Mutating a nanobody against a DUF4142 domain-containing protein

The target, a DUF4142 domain-containing protein from Verrucomicrobiota: MKLTRLLPAALLALTPILATAANPAPASCCGQMPAGTMTCPAFAQKIAMVDLLEIQLGKVAQTNASLPATKKFGAYMVASHTEINARLAKVAAECGIPLPTQLDAPSQATLQKLSALKGPAFDKTYIPAMVAGHTQVLAMVKSFASTCPNPQMKKFAEKITPILAKHLSAAQKVQAQMQKDGLLP

The starting binder, a nanobody of 124 residues: QVKLEESGGGSVQTGGSLRLTCAASGRTISTYDMGWFRQAPGKEREFVSGISWYLGDTGYADSVKGRFTISRDNAKNTVDLQMNSLKPEDTAIYYCAARKGGDWTRDEEEYSYWGQGTQVTVSS

Predicted complex (target, then binder):
């Protein structure tokens, strides 16, 4: 049975996640944040969700993609987001922020959609989604880094900014080659 | 388990060249970031050069830029350090290191596997 749901792609994971966590993180982590800014718990939980999804999608890409470049990009996502998530876990623990260990419903739906694709259909969906998702996450991380008063969380955000920029550049390079080869518009 | 073994060290005069090779065994290094570090007598170990597995991006300490070149050969499971225009201050034990990640780093603590080191001596 095909998954034809209208659920947003997980790489549009900048959609507001309903704060379903039972308790807010201790106030000492990001204390008082300017109005309208993302809190430290929300940021950490969002990055953890991105990491979980990117790792699982990257594993799927290694088996389901048709292009060697897409498979290699998937392996890169697994290695890099595993490292990002490990760094995040250290900072979150210092702040008493619980992190998700399983995909939320929208991310699970995205994983199921992409897992059902094989060959060129996988590449044509995965790579544009990687470009769009990393564009949005990179912007979010830069904005958070500029406003977060907590030194450890700010340092984490600043450290992953160039890493995510490299991810975006790598995805854009694969997308550009696919466009040149007539596989994408 | 990755096991690393350096070779190619030795004595050379100022201005000379050496090529160090790090041979890996136990696993392929095709998805490992690799680094060279060095330790002169009485000094802390310092970063020399690194190479990422994904894009092959390289990095160098300022003291060796333009003189040293890191390269990898995944088919031979090796990483090389070509060292040209050697100076007495390049005298050190040189170590190969590997990490599982997405990029090389200057931070030695981020490397999980290390070779035994090979001596490079540059005389006047």
């Amino acid at each position: 049975m095909k998954l034809t749901r209208l659920l947003p792609a997980a790489l549009l994971a900048l959609t507001p996640i309903l704060a379903t966590a039972a308790n807010p993180a201790p106030a000492s982590c990001c204390g008082q944040m300017p109005a309208g800014t993302m809190t430290c718990p929300a940021f950490a939980q969002k990055i953890a969700m991105v990491d979980l999804l990117e790792i699982q999608l990257g594993k799927v890409a290694q088996t389901n993609a048709s292009l060697p470049a897409t498979k290699k990009f998937g392996a890169y996502m697994v290695a890099s987001h595993t490292e990002i998530n490990a760094r995040l876990a250290k900072v979150a623990a210092e702040c008493g922020i619980p992190l998700p260990t399983q995909l939320d419903a929208p991310s699970q739906a995205t994983l199921q959609k992409l897992s059902a694709l094989k060959g060129p259909a996988f590449d044509k969906t995965y790579i544009p989604a990687m470009v769009a998702g990393h564009t949005q996450v990179l912007a979010m991380v830069k904005s958070f880094a500029s406003t977060c008063p907590n030194p450890q969380m700010k340092k984490f955000a600043e450290k992953i900014t160039p890493i995510l920029a490299k991810h975006l550049s790598a995805a854009q390079k694969v997308q550009a080659q696919m466009q040149k080869d007539g596989l994408l518009p | 388990q990755v096991k690393l073994e350096e070779s190619g060290g030795g004595s050379v005069q100022t201005g000379g060249s050496l090529r160090l090779t790090c041979a890996a065994s136990g696993r392929t290094i095709s998805t490992y970031d690799m680094g060279w570090f060095r330790q002169a007598p009485g000094k802390e170990r310092e970063f020399v050069s690194g190479i990422s597995w994904y894009l092959g991006d390289t990095g160098y300490a300022d003291s060796v830029k333009g003189r040293f070149t890191i390269s990898r050969d995944n088919a031979k499971n090796t990483v090389d350090l070509q060292m040209n225009s050697l100076k007495p201050e390049d005298t050190a034990i040189y170590y190969c290191a590997a990490r599982k990640g997405g990029d090389w780093t200057r931070d030695e603590e981020e490397y999980s596997y290390w070779g035994q080191g090979t001596q490079v001596t540059v005389s006047s």

The site is helical. One stretch of the target supplies K72, F73, A75, Y76, A79, S80, E83, I84 and R87, and another supplies I163, K166, A170 and V174. Numbering is sequential along each chain and follows no antibody scheme.

In the binder's CDR2 loop, W53 rests against target A75 and Y76. Binder Y54 lies against target K72, F73, Y76 and A170, with a backbone hydrogen bond to K72. Binder D57, and D103 in CDR3, form salt bridges with target K166. Also in CDR3, R99 pairs with target E83 but sits near the positive target R87, while binder E110 sits near the negative target E83.

All structures and binding outcomes here are computed predictions, and none comes from an experiment. Each mutant is compared with the parent sequence, meaning the best binder so far.

Mutant 1. Problem: Do R to K at position 99 and G to E at position 102 hurt binding? Solution: Yes, they are predicted to hurt it. In the parent sequence, R99 pairs with target E83, and binder G102 grazes target Y76 and E83. The mutant has no reliable pose, so its contacts are unknown. Lysine keeps the charge, but the new glutamate may repel target E83. The parent sequence stays.

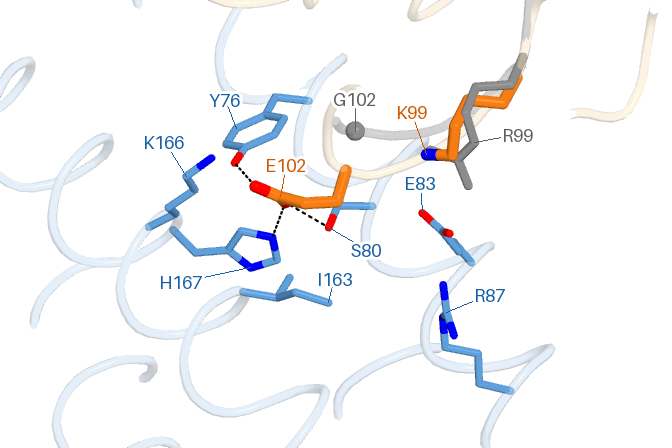
R to K at position 99 and G to E at position 102, with old side chains gray, new ones orange, and target residues, including Y76, E83 and R87, blue. In every panel, a dashed line is a polar contact in that particular model; the text counts only contacts that most of the models share.

Mutant 2. Problem: If I introduce Y to A at position 54 and G to H at position 102, does binding go down? Solution: Yes, predicted binding drops sharply, and no dependable pose emerges. Alanine removes the ring that lies against target K72, F73, Y76 and A170, while histidine may crowd the helix that glycine skims. Either could be responsible, and neither is kept.

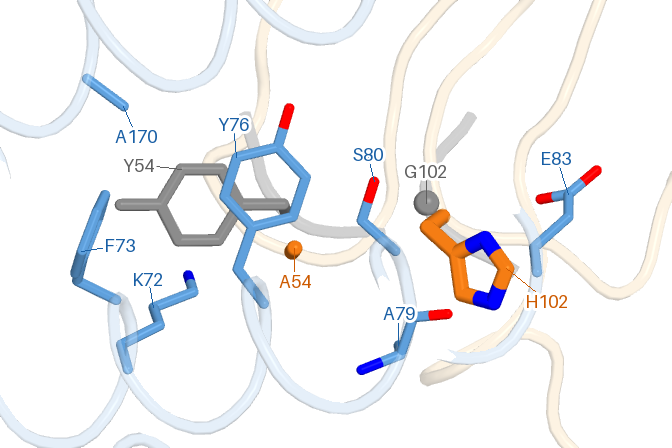
Y to A at position 54 and G to H at position 102, with target K72, F73, Y76 and E83.

Mutant 3. Problem: With Y to K at position 54 and G to E at position 101, does the binder hold more tightly or more loosely? Solution: Far more loosely, by prediction. The pose is uncertain, but lysine would replace an aromatic ring with a like charge beside target K72. Binder G101 brushes target A79 and E83, so glutamate may also meet repulsion. Both are dropped.

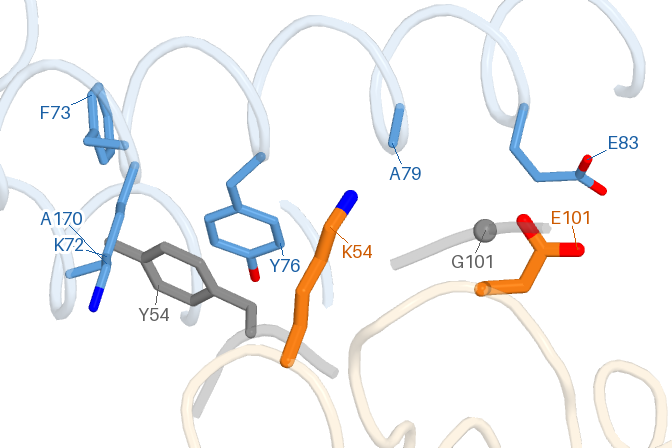
Y to K at position 54 and G to E at position 101, with target K72, Y76, A79 and E83.

Mutant 4. Problem: Will R to Y at position 99 and G to E at position 101 let the binder engage more strongly? Solution: No, it is modelled to engage far less strongly, and cannot be placed with confidence. Tyrosine cannot reproduce the arginine's salt bridge to target E83, so that acid plausibly loses a partner while gaining a negative neighbour. The parent sequence stands.

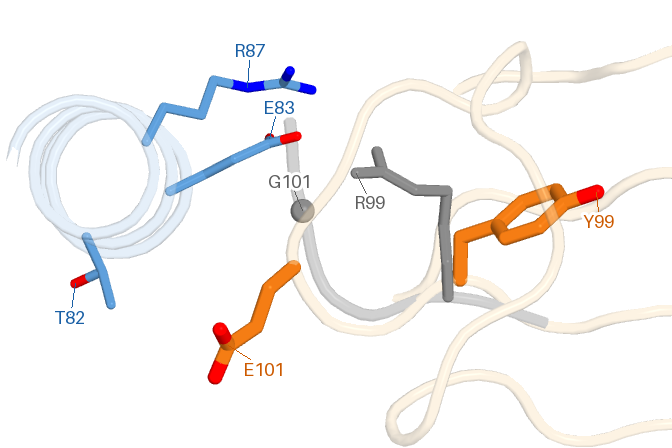
R to Y at position 99 and G to E at position 101, laid onto the parent sequence's pose beside target T82, E83 and R87.

Mutant 5. Problem: True or false: W to Y at position 53 with R to N at position 99 would boost affinity. Solution: False; predicted affinity falls steeply, and the mutant is discarded. Its placement is unresolved, but the smaller ring may cover target A75 and Y76 less well, and neutral asparagine gives up the charge pairing with target E83.

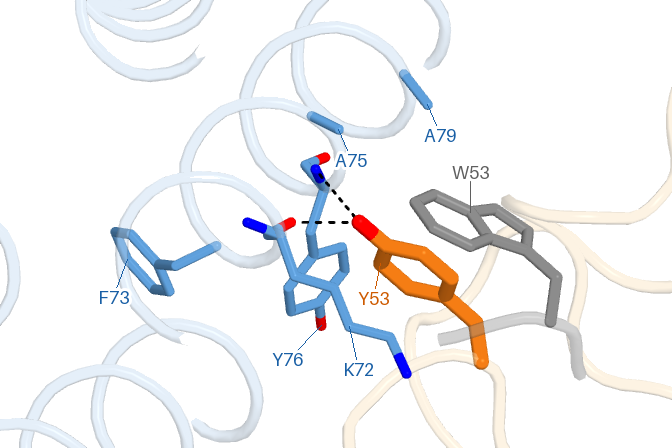
W to Y at position 53, with target K72, A75, Y76 and A79.

Mutant 6. Problem: Are Y to E at position 54 and R to D at position 99 likely to strengthen binding? Solution: No, they are expected to weaken it greatly, and no trustworthy pose results. Glutamate is probably a poor substitute for a ring against target F73 and Y76. Aspartate could turn the attraction to target E83 into repulsion. Neither goes forward.

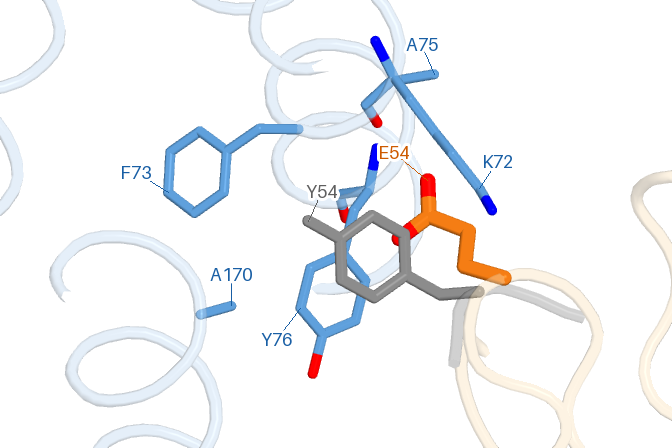
Y to E at position 54, laid onto the parent sequence's pose beside target K72, F73, Y76 and A170.

Mutant 7. Problem: Do Y to R at position 54 and R to W at position 106 hurt binding? Solution: Yes, computed binding suffers badly, with no settled pose. Binder R106 has no consistent target contact, so suspicion falls on trading the tyrosine for a positive charge near target K72, although the tryptophan may contribute. The parent sequence is retained.

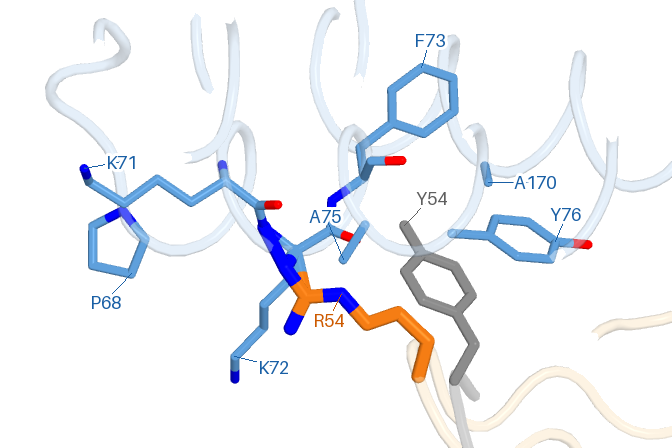
Y to R at position 54, with target K71, K72, F73 and Y76.

Mutant 8. Problem: If I introduce D to E at position 103 and E to D at position 110, does binding go down? Solution: No, predicted binding goes up. Binder E103 keeps the salt bridge to target K166, now lies against target K166 and Y76, and hydrogen bonds to that tyrosine. Where binder E110 sits near target E83, the shorter D110 pairs with target R87 and K159. Binder D107 also pairs with target K159, while binder D57 loses its bridge to target K166. The charges are unchanged, so side-chain reach probably matters. This becomes the parent sequence.

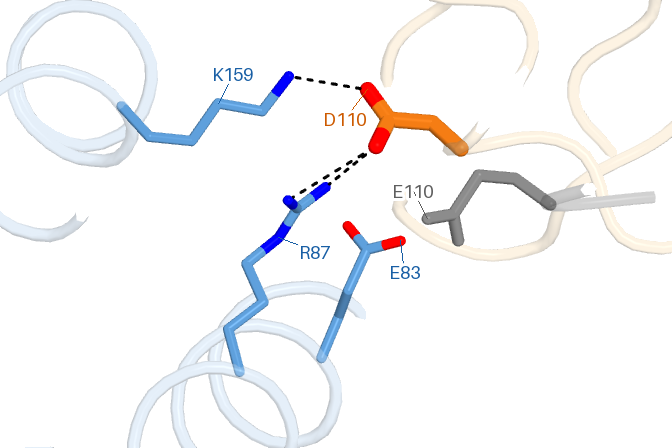
E to D at position 110, with target E83, R87 and K159.

Mutant 9. Problem: With W to A at position 53 and G to E at position 101, is binding tighter or looser? Solution: Much looser in the prediction, which offers no reliable pose. Alanine strips away the ring covering target A75 and Y76. Glutamate adds bulk and charge where glycine skims target Y76, A79, S80 and E83. Both plausibly contribute, and both are dropped.

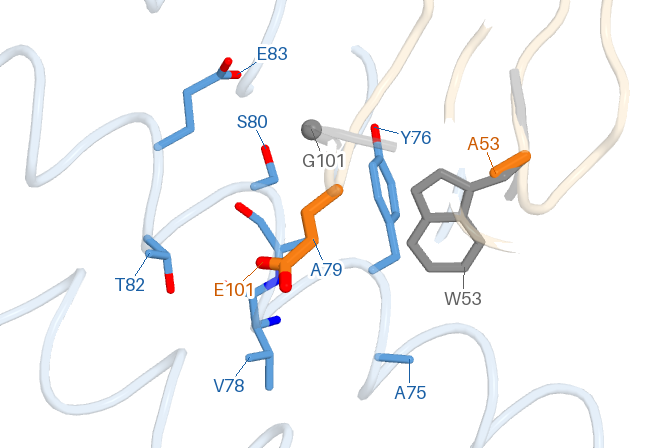
W to A at position 53 and G to E at position 101, laid onto the parent sequence's pose beside target A75, Y76, A79 and E83.

Mutant 10. Problem: Will Y to F at position 54 and G to K at position 101 let the binder engage more strongly? Solution: No, modelled engagement is far weaker, and the pose is uncertain. Phenylalanine retains a ring for target F73 and Y76, which hints that lysine fits poorly near target A79 and E83 despite its complementary charge. The missing tyrosine hydroxyl could also matter. Neither mutation is kept.

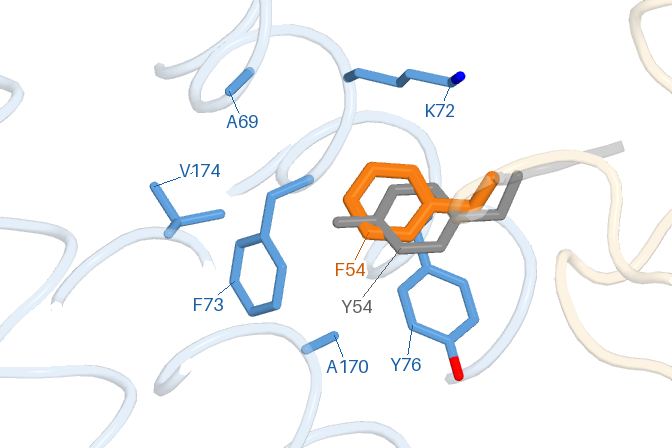
Y to F at position 54, with target K72, F73, Y76 and A170.

Mutant 11. Problem: True or false: D to N at position 33 with S to N at position 52 would boost affinity. Solution: True, predicted affinity goes up. Neither position, in CDR1 and CDR2 respectively, makes a lasting target contact before or after. Elsewhere, binder W53 gains contact with target K72, and binder D110 loses its bridge to target K159. These contacts do not clearly explain the gain. Both mutations join the parent sequence.

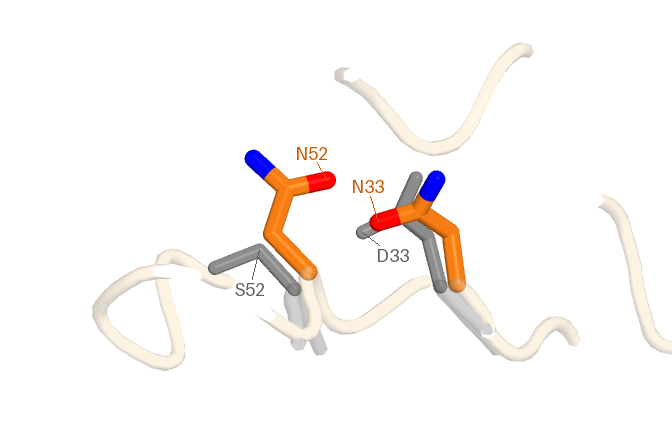
D to N at position 33 and S to N at position 52, with no target residue near enough to draw.

Mutant 12. Problem: Are L to F at position 55 and E to M at position 103 likely to strengthen binding? Solution: No, they are expected to weaken it. Binder L55 only grazes target K173, whereas F55 settles against target K166 and A170, and binder G102 gains a backbone hydrogen bond to target E83. However, binder M103 finds no steady partner, giving up the glutamate's bonds to target Y76 and K166, and binder Y54 loses its hydrogen bond to target K72. The polar losses seem to outweigh the gains. The parent sequence stays.

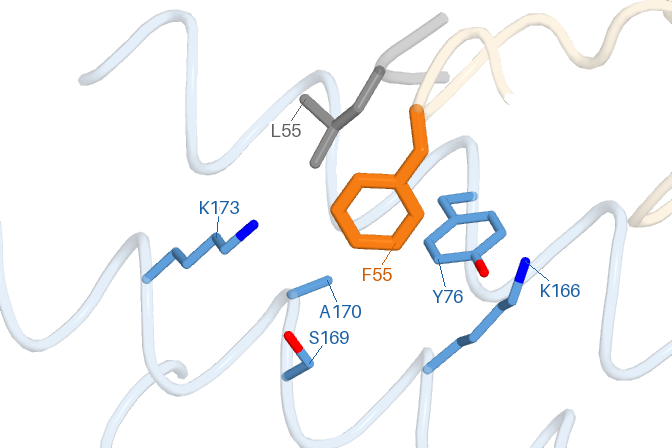
L to F at position 55, with target K166, A170 and K173.

Mutant 13. Problem: Do W to Y at position 53 and G to F at position 101 hurt binding? Solution: Yes, predicted binding is much poorer, with no dependable placement. Tyrosine offers target K72, A75 and Y76 less surface than tryptophan does, and phenylalanine may be too large for the glycine's place beside target A79 and E83. The mutant is set aside.

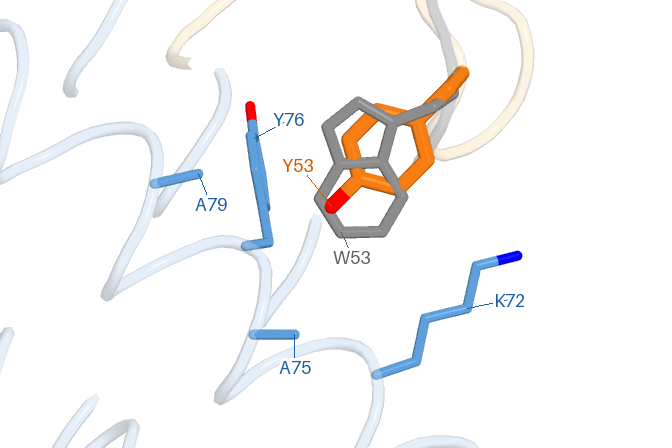
W to Y at position 53, beside target K72, A75, Y76 and A79.

Mutant 14. Problem: If I introduce Y to K at position 54 and G to N at position 102, does binding go down? Solution: Yes, computed binding drops a long way, leaving the pose unresolved. Lysine again removes the ring beside target K72, F73 and Y76. Asparagine may crowd the spot where glycine brushes target Y76, A79, S80 and E83. Neither is carried forward.

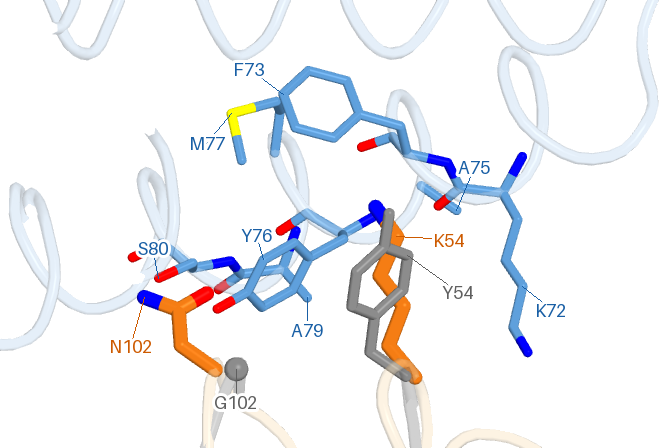
Y to K at position 54 and G to N at position 102, laid onto the parent sequence's pose beside target K72, F73, Y76 and S80.

Mutant 15. Problem: With L to D at position 55 and E to W at position 103, does the binder hold more tightly or more loosely? Solution: More tightly, by prediction. Binder W103 leaves the glutamate's partners, target Y76 and K166, and spreads across target S80, E83, I84, R87 and I163. Binder D55 trades the leucine's glancing contact with target K173 for a salt bridge to target K166. The mutations may cooperate, with aspartate taking over the lysine while tryptophan covers the hydrophobic isoleucines, but neither is tested alone. Both enter the parent sequence.

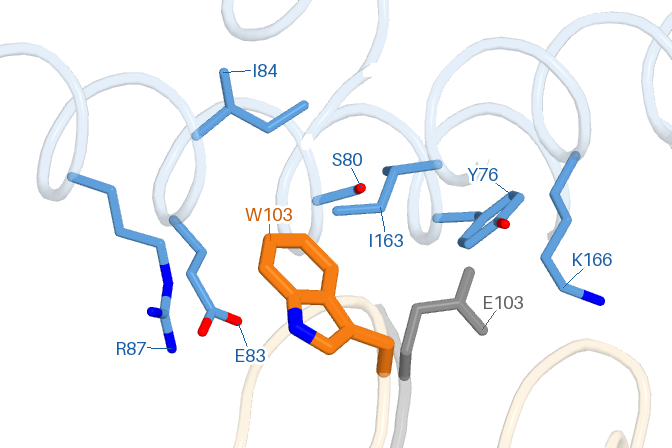
E to W at position 103, with target S80, E83, I84, R87 and I163.

Mutant 16. Problem: On this new parent sequence, will Y to K at position 54 and G to N at position 102 let the binder engage more strongly? Solution: No, modelled engagement is again far weaker, without a reliable pose. Binder Y54 and G102 have the same contacts to lose as in mutant 14, and binder D55 and W103 apparently cannot compensate. The pair is dropped.

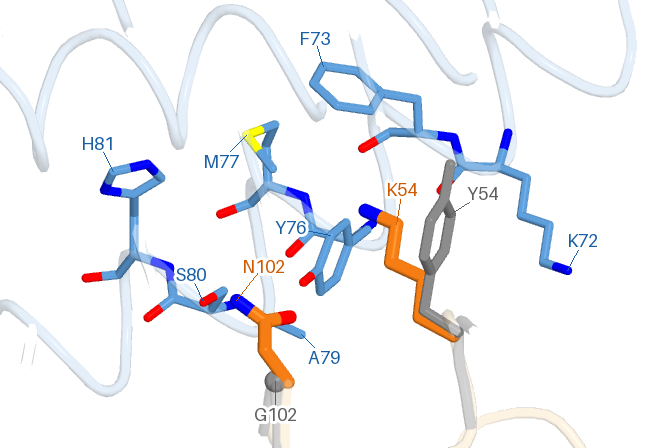
Y to K at position 54 and G to N at position 102, laid onto the parent sequence's pose beside target K72, Y76, A79 and S80.

Mutant 17. Problem: True or false: G to F at position 102 with W to F at position 103 would boost affinity. Solution: False; predicted affinity falls greatly, and the binder shifts on the target. Unlike the lightly touching glycine, binder F102 presses against target S80, E83, I84, R87, K159 and I163, with a backbone hydrogen bond to E83. Binder F103 keeps only target I163. The ring at position 102 thus takes over the tryptophan's patch, perhaps at the expense of the overall fit. Neither mutation is kept.

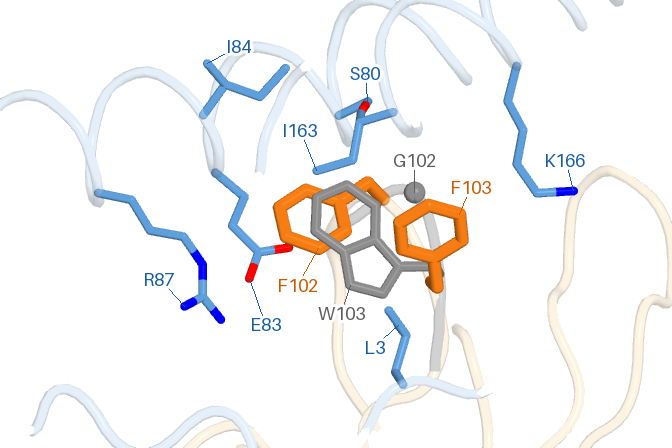
G to F at position 102 and W to F at position 103, with the old binder laid onto the new pose beside target E83, I84, R87 and I163.

The best design is mutant 15, which also carries the mutations of mutants 8 and 11: QVKLEESGGGSVQTGGSLRLTCAASGRTISTYNMGWFRQAPGKEREFVSGINWYDGDTGYADSVKGRFTISRDNAKNTVDLQMNSLKPEDTAIYYCAARKGGWWTRDEEDYSYWGQGTQVTVSS

It is predicted to bind far better than the starting binder, and its interface is modelled with confidence.

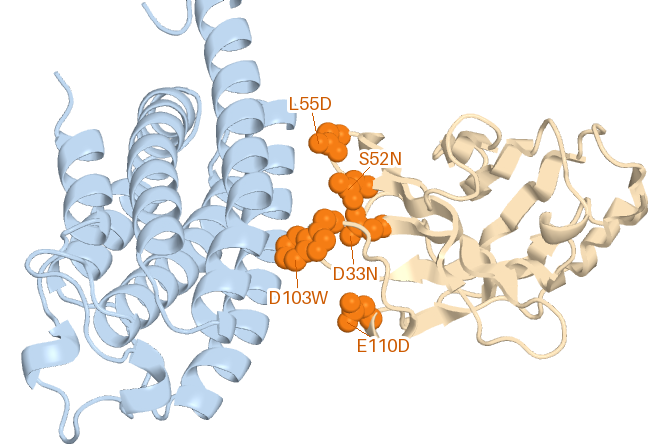
The whole final complex, with the target pale blue, the binder pale orange, and side chains that differ from the start as orange spheres.

Against this target, the predictions favor large aromatic side chains in two places. Binder W53 and Y54 cover the surface around target K72 and Y76, and binder W103 covers the patch around target I84 and I163. Complementary charges complete the interface: binder D55 and D57 pair with target K166 in the final model, binder R99 with target E83, and binder D110 with target R87. Asparagines at binder positions 33 and 52 are favored as a pair, for reasons that remain unclear.

The predictions also favor keeping glycine at binder positions 101 and 102, where the loop runs close to a target helix. They disfavor added bulk there, smaller side chains at binder position 53, and replacements for binder Y54 or R99, including those that put a like charge beside target K72 or E83. Every mutant carries a pair of mutations, so these preferences are inferred from recurring patterns, with no single position tested alone.